# Review of a minibinder series against the chemotaxis protein from Erysipelotrichaceae

The target is a chemotaxis protein from Erysipelotrichaceae, and the sequence used may be only one domain of it.

Target sequence: MATITTNKTKQVVMRNRIDVDGVPCKFQEYTINSDDPAKFNKSEWEADEAAKQLYKENRVAIRTAEAEFEDEVFALSEAMEAEKRRS

Starting binder, the first parent sequence: QSLREEIEDFIEFALDVVEDIEEELDEDDEGERRRERIRAFLRLLEEARRRFLRSGDRRAWREFRRVLFRELEAL

All structures, contacts and binding effects described here were computed, and none was measured.

## 1. R62Q/R65K/F69H/L72T

This mutant changed four positions on binder helix 3, and it was predicted to bind far worse than the parent sequence. In the parent, R62 lay against target F74, while R65 formed salt bridges with target E70 and D71 despite sitting near the like-charged R63. F69 covered target R63, T64 and A67, and L72 rested on target V60. The mutant was not placed reliably by the model, so its own contacts cannot be read. Replacing two greasy side chains with polar ones probably weakened the packing, though the four substitutions cannot be separated. The parent sequence stayed in place.

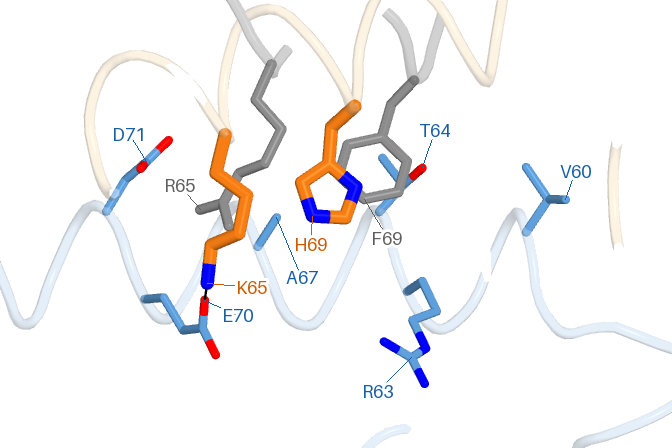
Close-up of F69H and R65K on the binder, with the old side chains in gray, the new ones in orange and target residues V60, R63, T64, A67, E70 and D71 in blue. Dashes in these pictures mark polar contacts in a single prediction; the description keeps to bonds found in a majority of the models.

## 2. F13E/V17G/R58M/R65F

Two substitutions fell on helix 1 and two on helix 3. The predicted effect was strongly negative. Binder F13 had packed against target R59, V60 and R63, and V17 against R59 and V60. R58 made only slight contact with target F74, and R65 held its salt bridges to E70 and D71. The model gave no dependable placement for the mutant. A likely contributor is the loss of nonpolar surface at 13 and 17, together with the charge given up at 65. The parent sequence was kept.

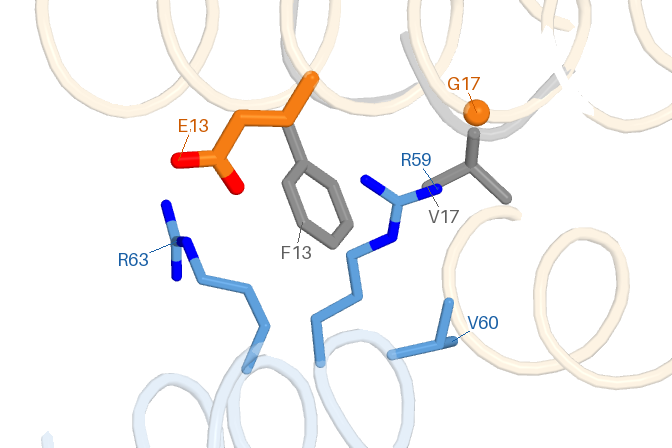
Close-up of F13E and V17G, with the mutant laid onto the parent's pose, beside target residues R59, V60 and R63.

## 3. F13D/D16L/R59H/R66S

Again helix 1 and helix 3 were both altered, and this mutant ranked far lower than its parent. Besides the packing of F13, the parent had two salt bridges at stake: binder R59 with target E78, and binder R66 with target D71. D16 only grazed target R59. None of these contacts could be followed into the mutant, whose pose was uncertain. Serine cannot carry the charge that R66 offered D71, which may have mattered alongside the loss of the F13 ring. The starting design remained the parent.

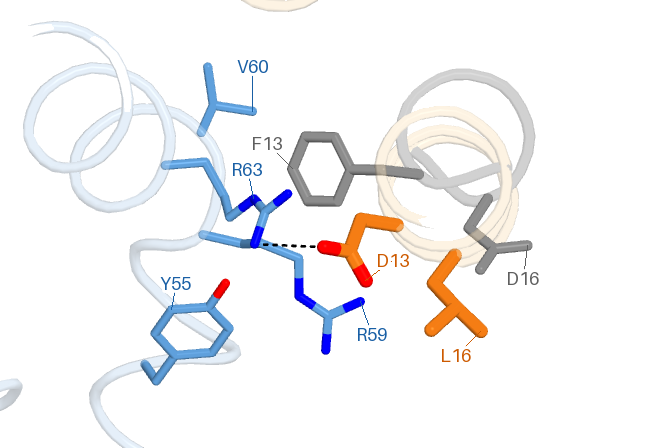
Close-up of F13D and D16L on the binder, with target residues Y55, R59, V60 and R63.

## 4. I11A/D16E/R50E/E71T

These substitutions were spread over all three helices, and the mutant ranked about level with the parent sequence. I11, R50 and E71 had no steady contact with the target before the change, and their replacements had none after it. At position 16, glutamate grazed target R59 much as aspartate had. With the interface essentially unchanged and the acid at 16 preserved, a flat prediction is unsurprising. None of the four was carried forward.

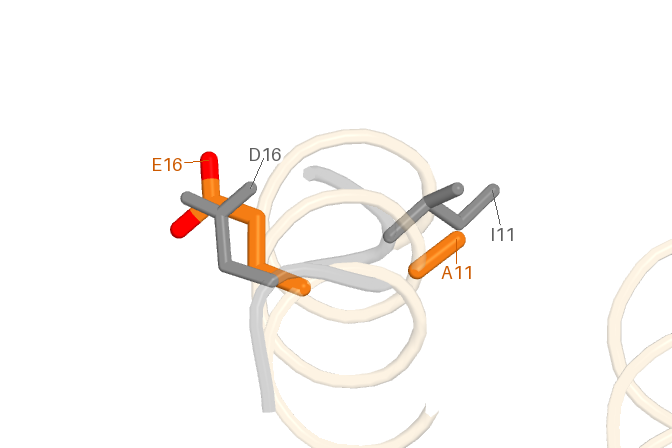
Close-up of D16E and I11A on the binder, where no target residue is close enough to be drawn.

## 5. R65T/F69L

Both substitutions sat on helix 3. The mutant was predicted to bind better than the parent, and both changes were carried forward. Threonine at 65 made no steady contact, so the salt bridges to target E70 and D71 disappeared, as did the arginine's closeness to target R63. L69 still packed on R63 and T64 but no longer on A67. Neighboring binder R66 now lay against target A67 and E68. Relief of the like-charge approach to R63 is one possible reason, but the pair was tested only together.

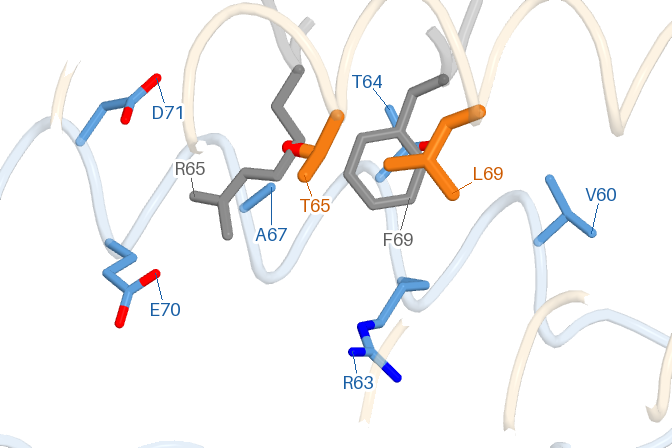
Close-up of F69L and R65T on the binder, with target residues V60, R63, T64, A67, E70 and D71.

## 6. F13R/D16E/V17I/L69D

Three helix 1 positions and one on helix 3 changed here, and the predicted effect was strongly negative. In the new parent, F13 and V17 packed around target R59 and V60, F13 also reached R63, and L69 covered R63 and T64. The mutant's pose was too uncertain to show what replaced them. F13R brought a positive charge toward two target arginines, a plausible source of repulsion. V17I kept a nonpolar side chain, but its own effect is hidden within the group. The parent was unchanged.

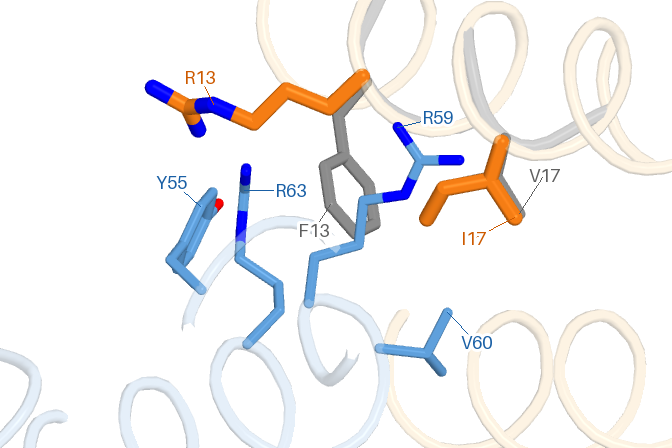
Close-up of F13R and V17I, with the mutant laid onto the parent's pose, beside target residues Y55, R59, V60 and R63.

## 7. F10V/F13L/D16P/R59M

This mutant, with three substitutions on helix 1 and one on helix 3, was predicted to bind far worse. F10 had touched target R63 only lightly and D16 had done the same with target R59, whereas F13 was well packed and binder R59 paired with target E78. No trustworthy arrangement of the mutant emerged. Proline is poorly suited to the middle of a helix, and methionine cannot pair with an acid; either could have contributed. The parent sequence carried on.

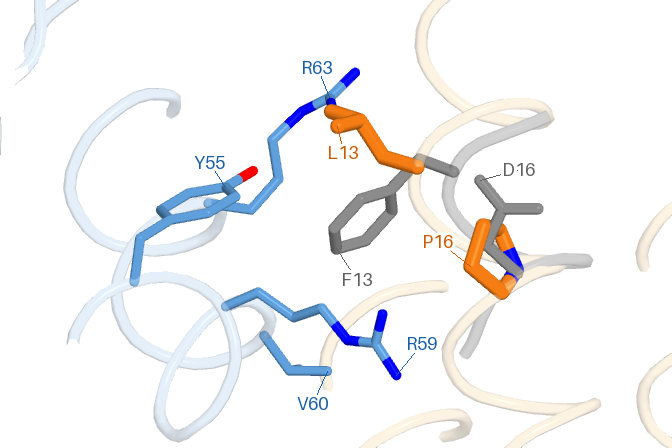
Close-up of F13L and D16P, with the mutant laid onto the parent's pose, beside target residues Y55, R59, V60 and R63.

## 8. D20E/E73K

One acid on helix 1 was lengthened and one on helix 3 was reversed in charge. The mutant ranked far lower than the parent sequence, although its pose could still be read. E20 kept the salt bridge that D20 had made with target R59, and the backbone of binder D16 gained a hydrogen bond to the same arginine. E73 had packed on target V60, while K73 hardly reached it. The added positive charge near an arginine-bearing surface may have hurt, but these modest contact changes do not account for so large a drop. Neither substitution was kept.

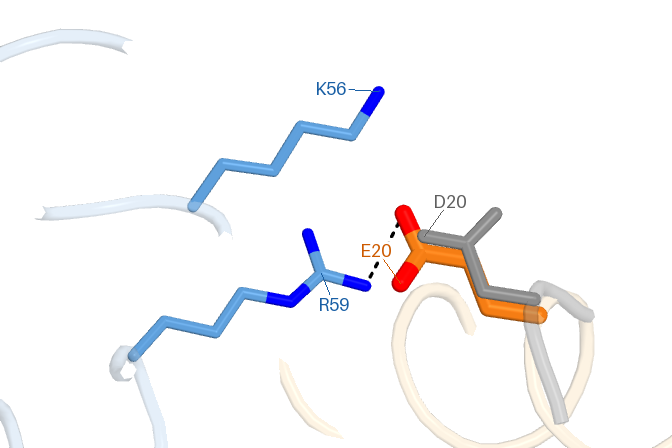
Close-up of D20E on the binder, with target residues K56 and R59.

## 9. F13Y/E73D

Both replacements were close relatives of the original residues, yet the predicted effect was strongly negative. F13 had packed on target R59, V60 and R63, and E73 on V60. The model lost confidence in how the mutant sat, so neither new side chain has contacts to compare. Tyrosine keeps an aromatic ring and aspartate keeps the charge, so simple chemistry does not explain the size of the fall. The parent remained as before.

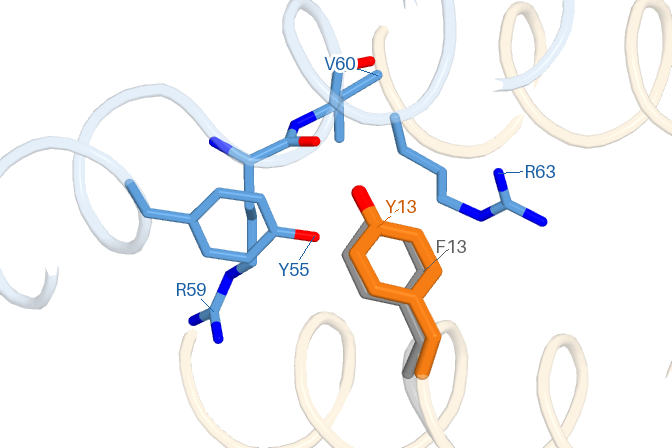
Close-up of F13Y on the binder, with target residues Y55, R59, V60 and R63.

## 10. I7V/F13W/E27R/R58Q

Two helix 1 positions, one loop position and one on helix 3 were substituted. This mutant was predicted to bind better, and all four changes entered the new parent. W13 kept the packing of F13 on target R59, V60 and R63 and added a hydrogen bond to target Y55. Q58 still lay against target F74, as R58 had, and positions 7 and 27 made no steady contact before or after. Binder F10 now packed on R63, while V17 lost its contact with V60. The larger tryptophan, with its added polar contact, is the likeliest contributor, though it was not tested alone.

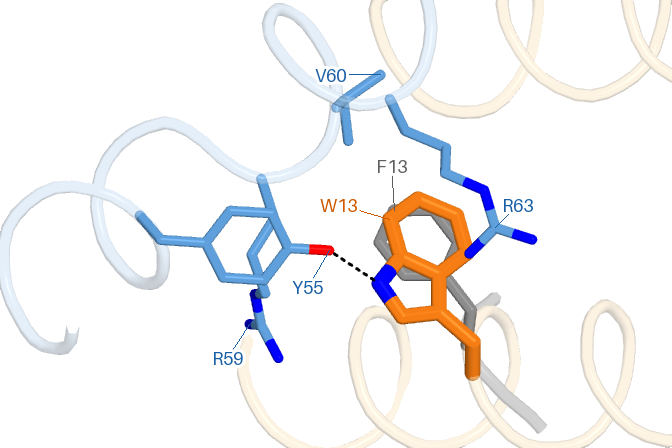
Close-up of F13W on the binder, with target residues Y55, R59, V60 and R63.

## 11. F10D/W13Q/D16Q/R66H

Helix 1 took three of these substitutions and helix 3 the fourth. The mutant ranked far lower than its parent. It gave up the packing of F10 on target R63 and the aromatic ring of W13. R66 had hydrogen-bonded to the backbone of target A67, packed on A67 and E68, and paired with target D71. The mutant's own interface was not resolved with confidence. Losing two aromatic side chains at once probably reduced the buried nonpolar surface. The parent sequence stood.

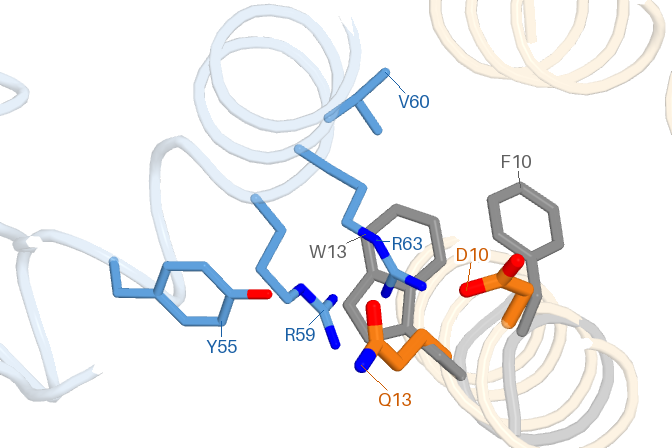
Close-up of W13Q and F10D, with the mutant laid onto the parent's pose, beside target residues Y55, R59, V60 and R63.

## 12. D26V/T65R/R66N/E73A

One loop residue and three on helix 3 changed, and the predicted effect was positive. All four substitutions were carried forward. R65 restored salt bridges with target E70 and D71 and packed on A67. N66 kept only a hydrogen bond to D71 from the wider set of contacts R66 had made. A73 scarcely met V60, and position 26 made no steady contact either way. Elsewhere, binder R62 gained a salt bridge with target E78, while L69 let go of T64. More charge pairing with the target's acids may explain the gain, but the substitutions were not separated.

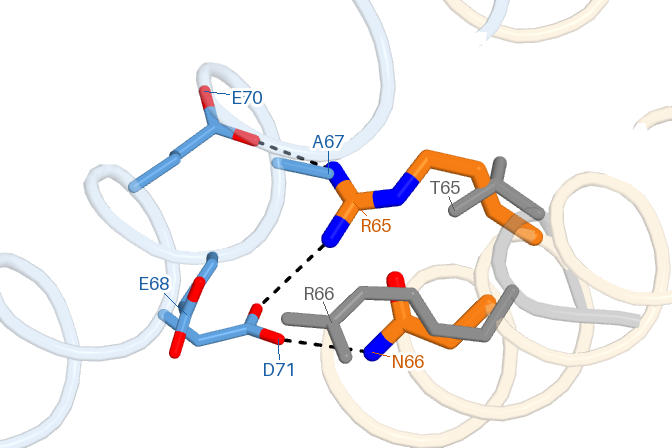
Close-up of R66N and T65R on the binder, with target residues A67, E68, E70 and D71.

## 13. W13G/V17W/L69S/L72V

This mutant altered two packing positions on each of helices 1 and 3, and it was predicted to bind far worse. W13 had provided the broad packing and the hydrogen bond to target Y55; V17 rested on R59, L69 on R63 and L72 on V60. No firm pose was available for the mutant. Glycine has no side chain to replace the tryptophan's, and W17 evidently did not compensate in this combination. The parent was retained.

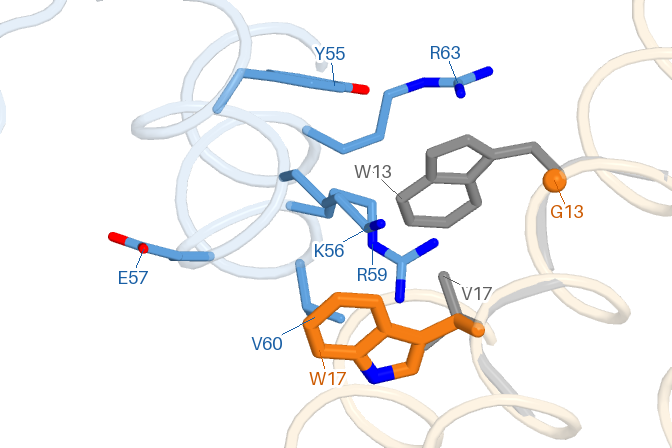
Close-up of W13G and V17W, with the mutant laid onto the parent's pose, beside target residues Y55, K56, E57, R59, V60 and R63.

## 14. F10E/D16E/V17E/R59N

Three acids were placed on helix 1 and an asparagine on helix 3. The predicted effect was strongly negative, even with a readable pose. E10 formed a salt bridge with target R63, and E16 and E17 both paired with target R59, E17 also packing on V60. Against that, D20 lost its salt bridge with R59, W13 lost its hydrogen bond to Y55, and N59 only brushed F74 and E78 where binder R59 had paired with E78. The new charge pairs may not have repaid those losses. The parent sequence was unaffected.

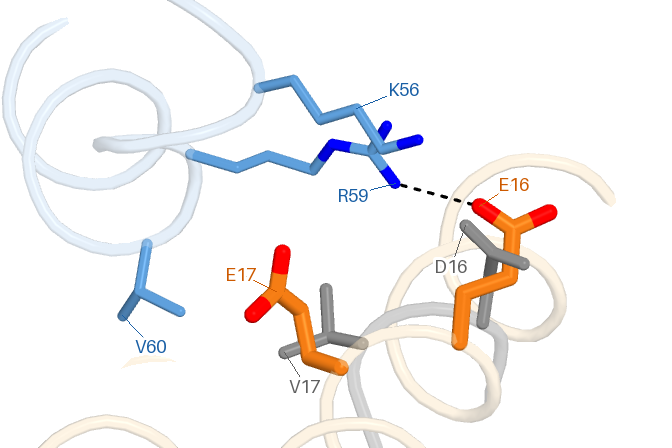
Close-up of V17E and D16E on the binder, with target residues K56, R59 and V60.

## 15. W13F/V17N/R65I/L69S

Position 13 returned to its original phenylalanine, alongside one other change on helix 1 and two on helix 3. The mutant ranked far lower. The parent had W13 bonded to target Y55, V17 on R59, R65 paired with E70 and D71, and L69 on R63. The model could not settle the mutant's placement. Isoleucine cannot make the salt bridges of R65, and N17 and S69 are more polar than the residues they replaced, so several losses may have combined. The parent was kept.

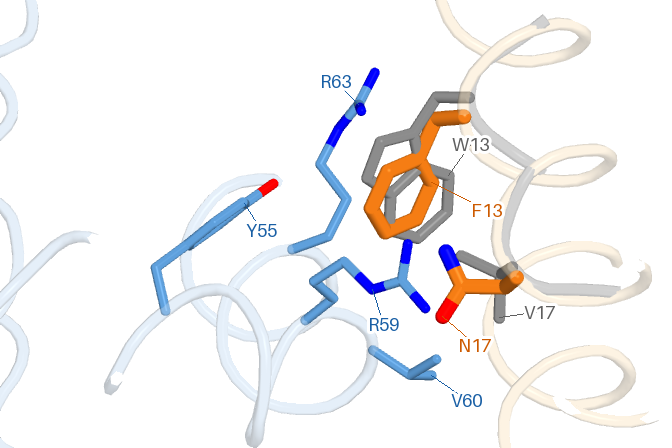
Close-up of W13F and V17N, with the mutant laid onto the parent's pose, beside target residues Y55, R59, V60 and R63.

## 16. F10Y/R65K/N66F/L69N

One substitution lay on helix 1 and three on helix 3, and this mutant was predicted to bind far worse than its parent. F10 and L69 had both packed on target R63, R65 had paired with E70 and D71, and N66 had hydrogen-bonded to D71. The mutant's contacts could not be assigned reliably. K65 retained a positive charge, so charge alone does not explain the result; loss of the nonpolar L69 and the polar N66 may have contributed. Nothing was carried forward.

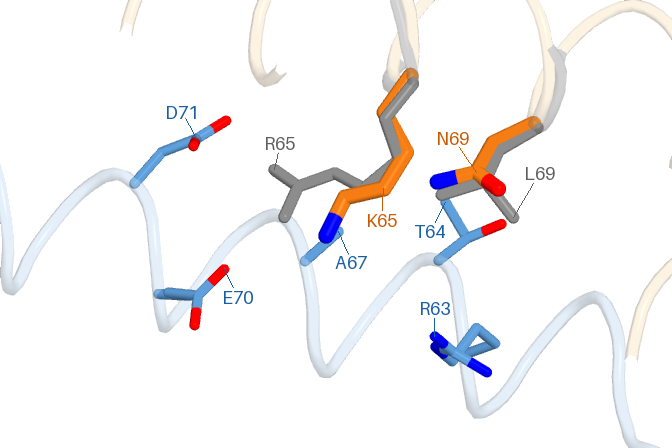
Close-up of R65K and L69N, with the mutant laid onto the parent's pose, beside target residues R63, T64, A67, E70 and D71.

## The final design

The best design was the mutant from trial 12, which was predicted to bind far better than the starting design and had a confidently modelled interface. It differed from the start by I7V, F13W, D26V, E27R, R58Q, R66N, F69L and E73A; position 65 had returned to arginine.

Final binder sequence: QSLREEVEDFIEWALDVVEDIEEELVRDDEGERRRERIRAFLRLLEEARRRFLRSGDQRAWREFRNVLLRELAAL

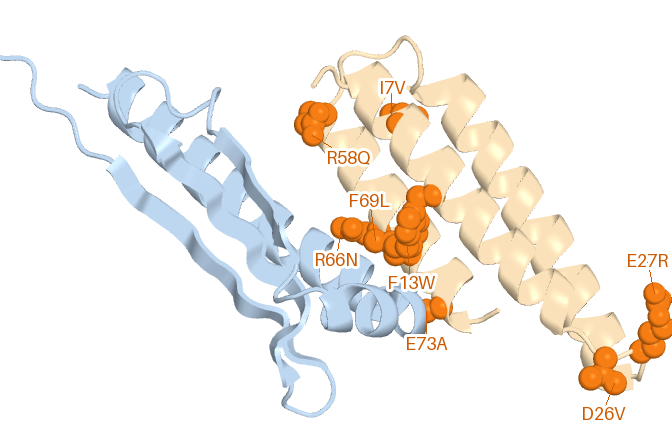
The whole final complex, with the target in pale blue, the binder in pale orange and the side chains that differ from the start as orange spheres.

## What this target wants from a binder

The predictions favor a binder that sets nonpolar and acidic side chains from helix 1 against target R59, V60 and R63, and basic side chains from helix 3 against target E70, D71 and E78.

Position 13 is best served by a large aromatic. Tryptophan appeared in the best design and phenylalanine served earlier parents, whereas mutants with tyrosine, leucine, glycine, glutamine or a charged residue there all ranked far lower, always with other changes present. Nonpolar residues are also favored at 10, 17, 69 and 72: F10, V17, L69 and L72 were retained, and polar or charged replacements appeared only in mutants that fared badly. Some nonpolar replacements failed too, so size may matter.

Acids at 16 and 20 suit target R59. Glutamate at 16 was neutral in one mutant, and E20 kept its salt bridge, so D20E is not clearly to blame for its poor result. On helix 3, arginine at 59 and 62 is the safer choice. Position 65 is less settled: threonine was tolerated in one parent and arginine in the best, while lysine appeared only in poor mutants. Asparagine at 66 worked beside R65.

What to avoid is positive charge facing target R59 and R63, loss of the aromatic at 13, and polar residues at 69. Because most substitutions came in groups, these are leanings to test one at a time.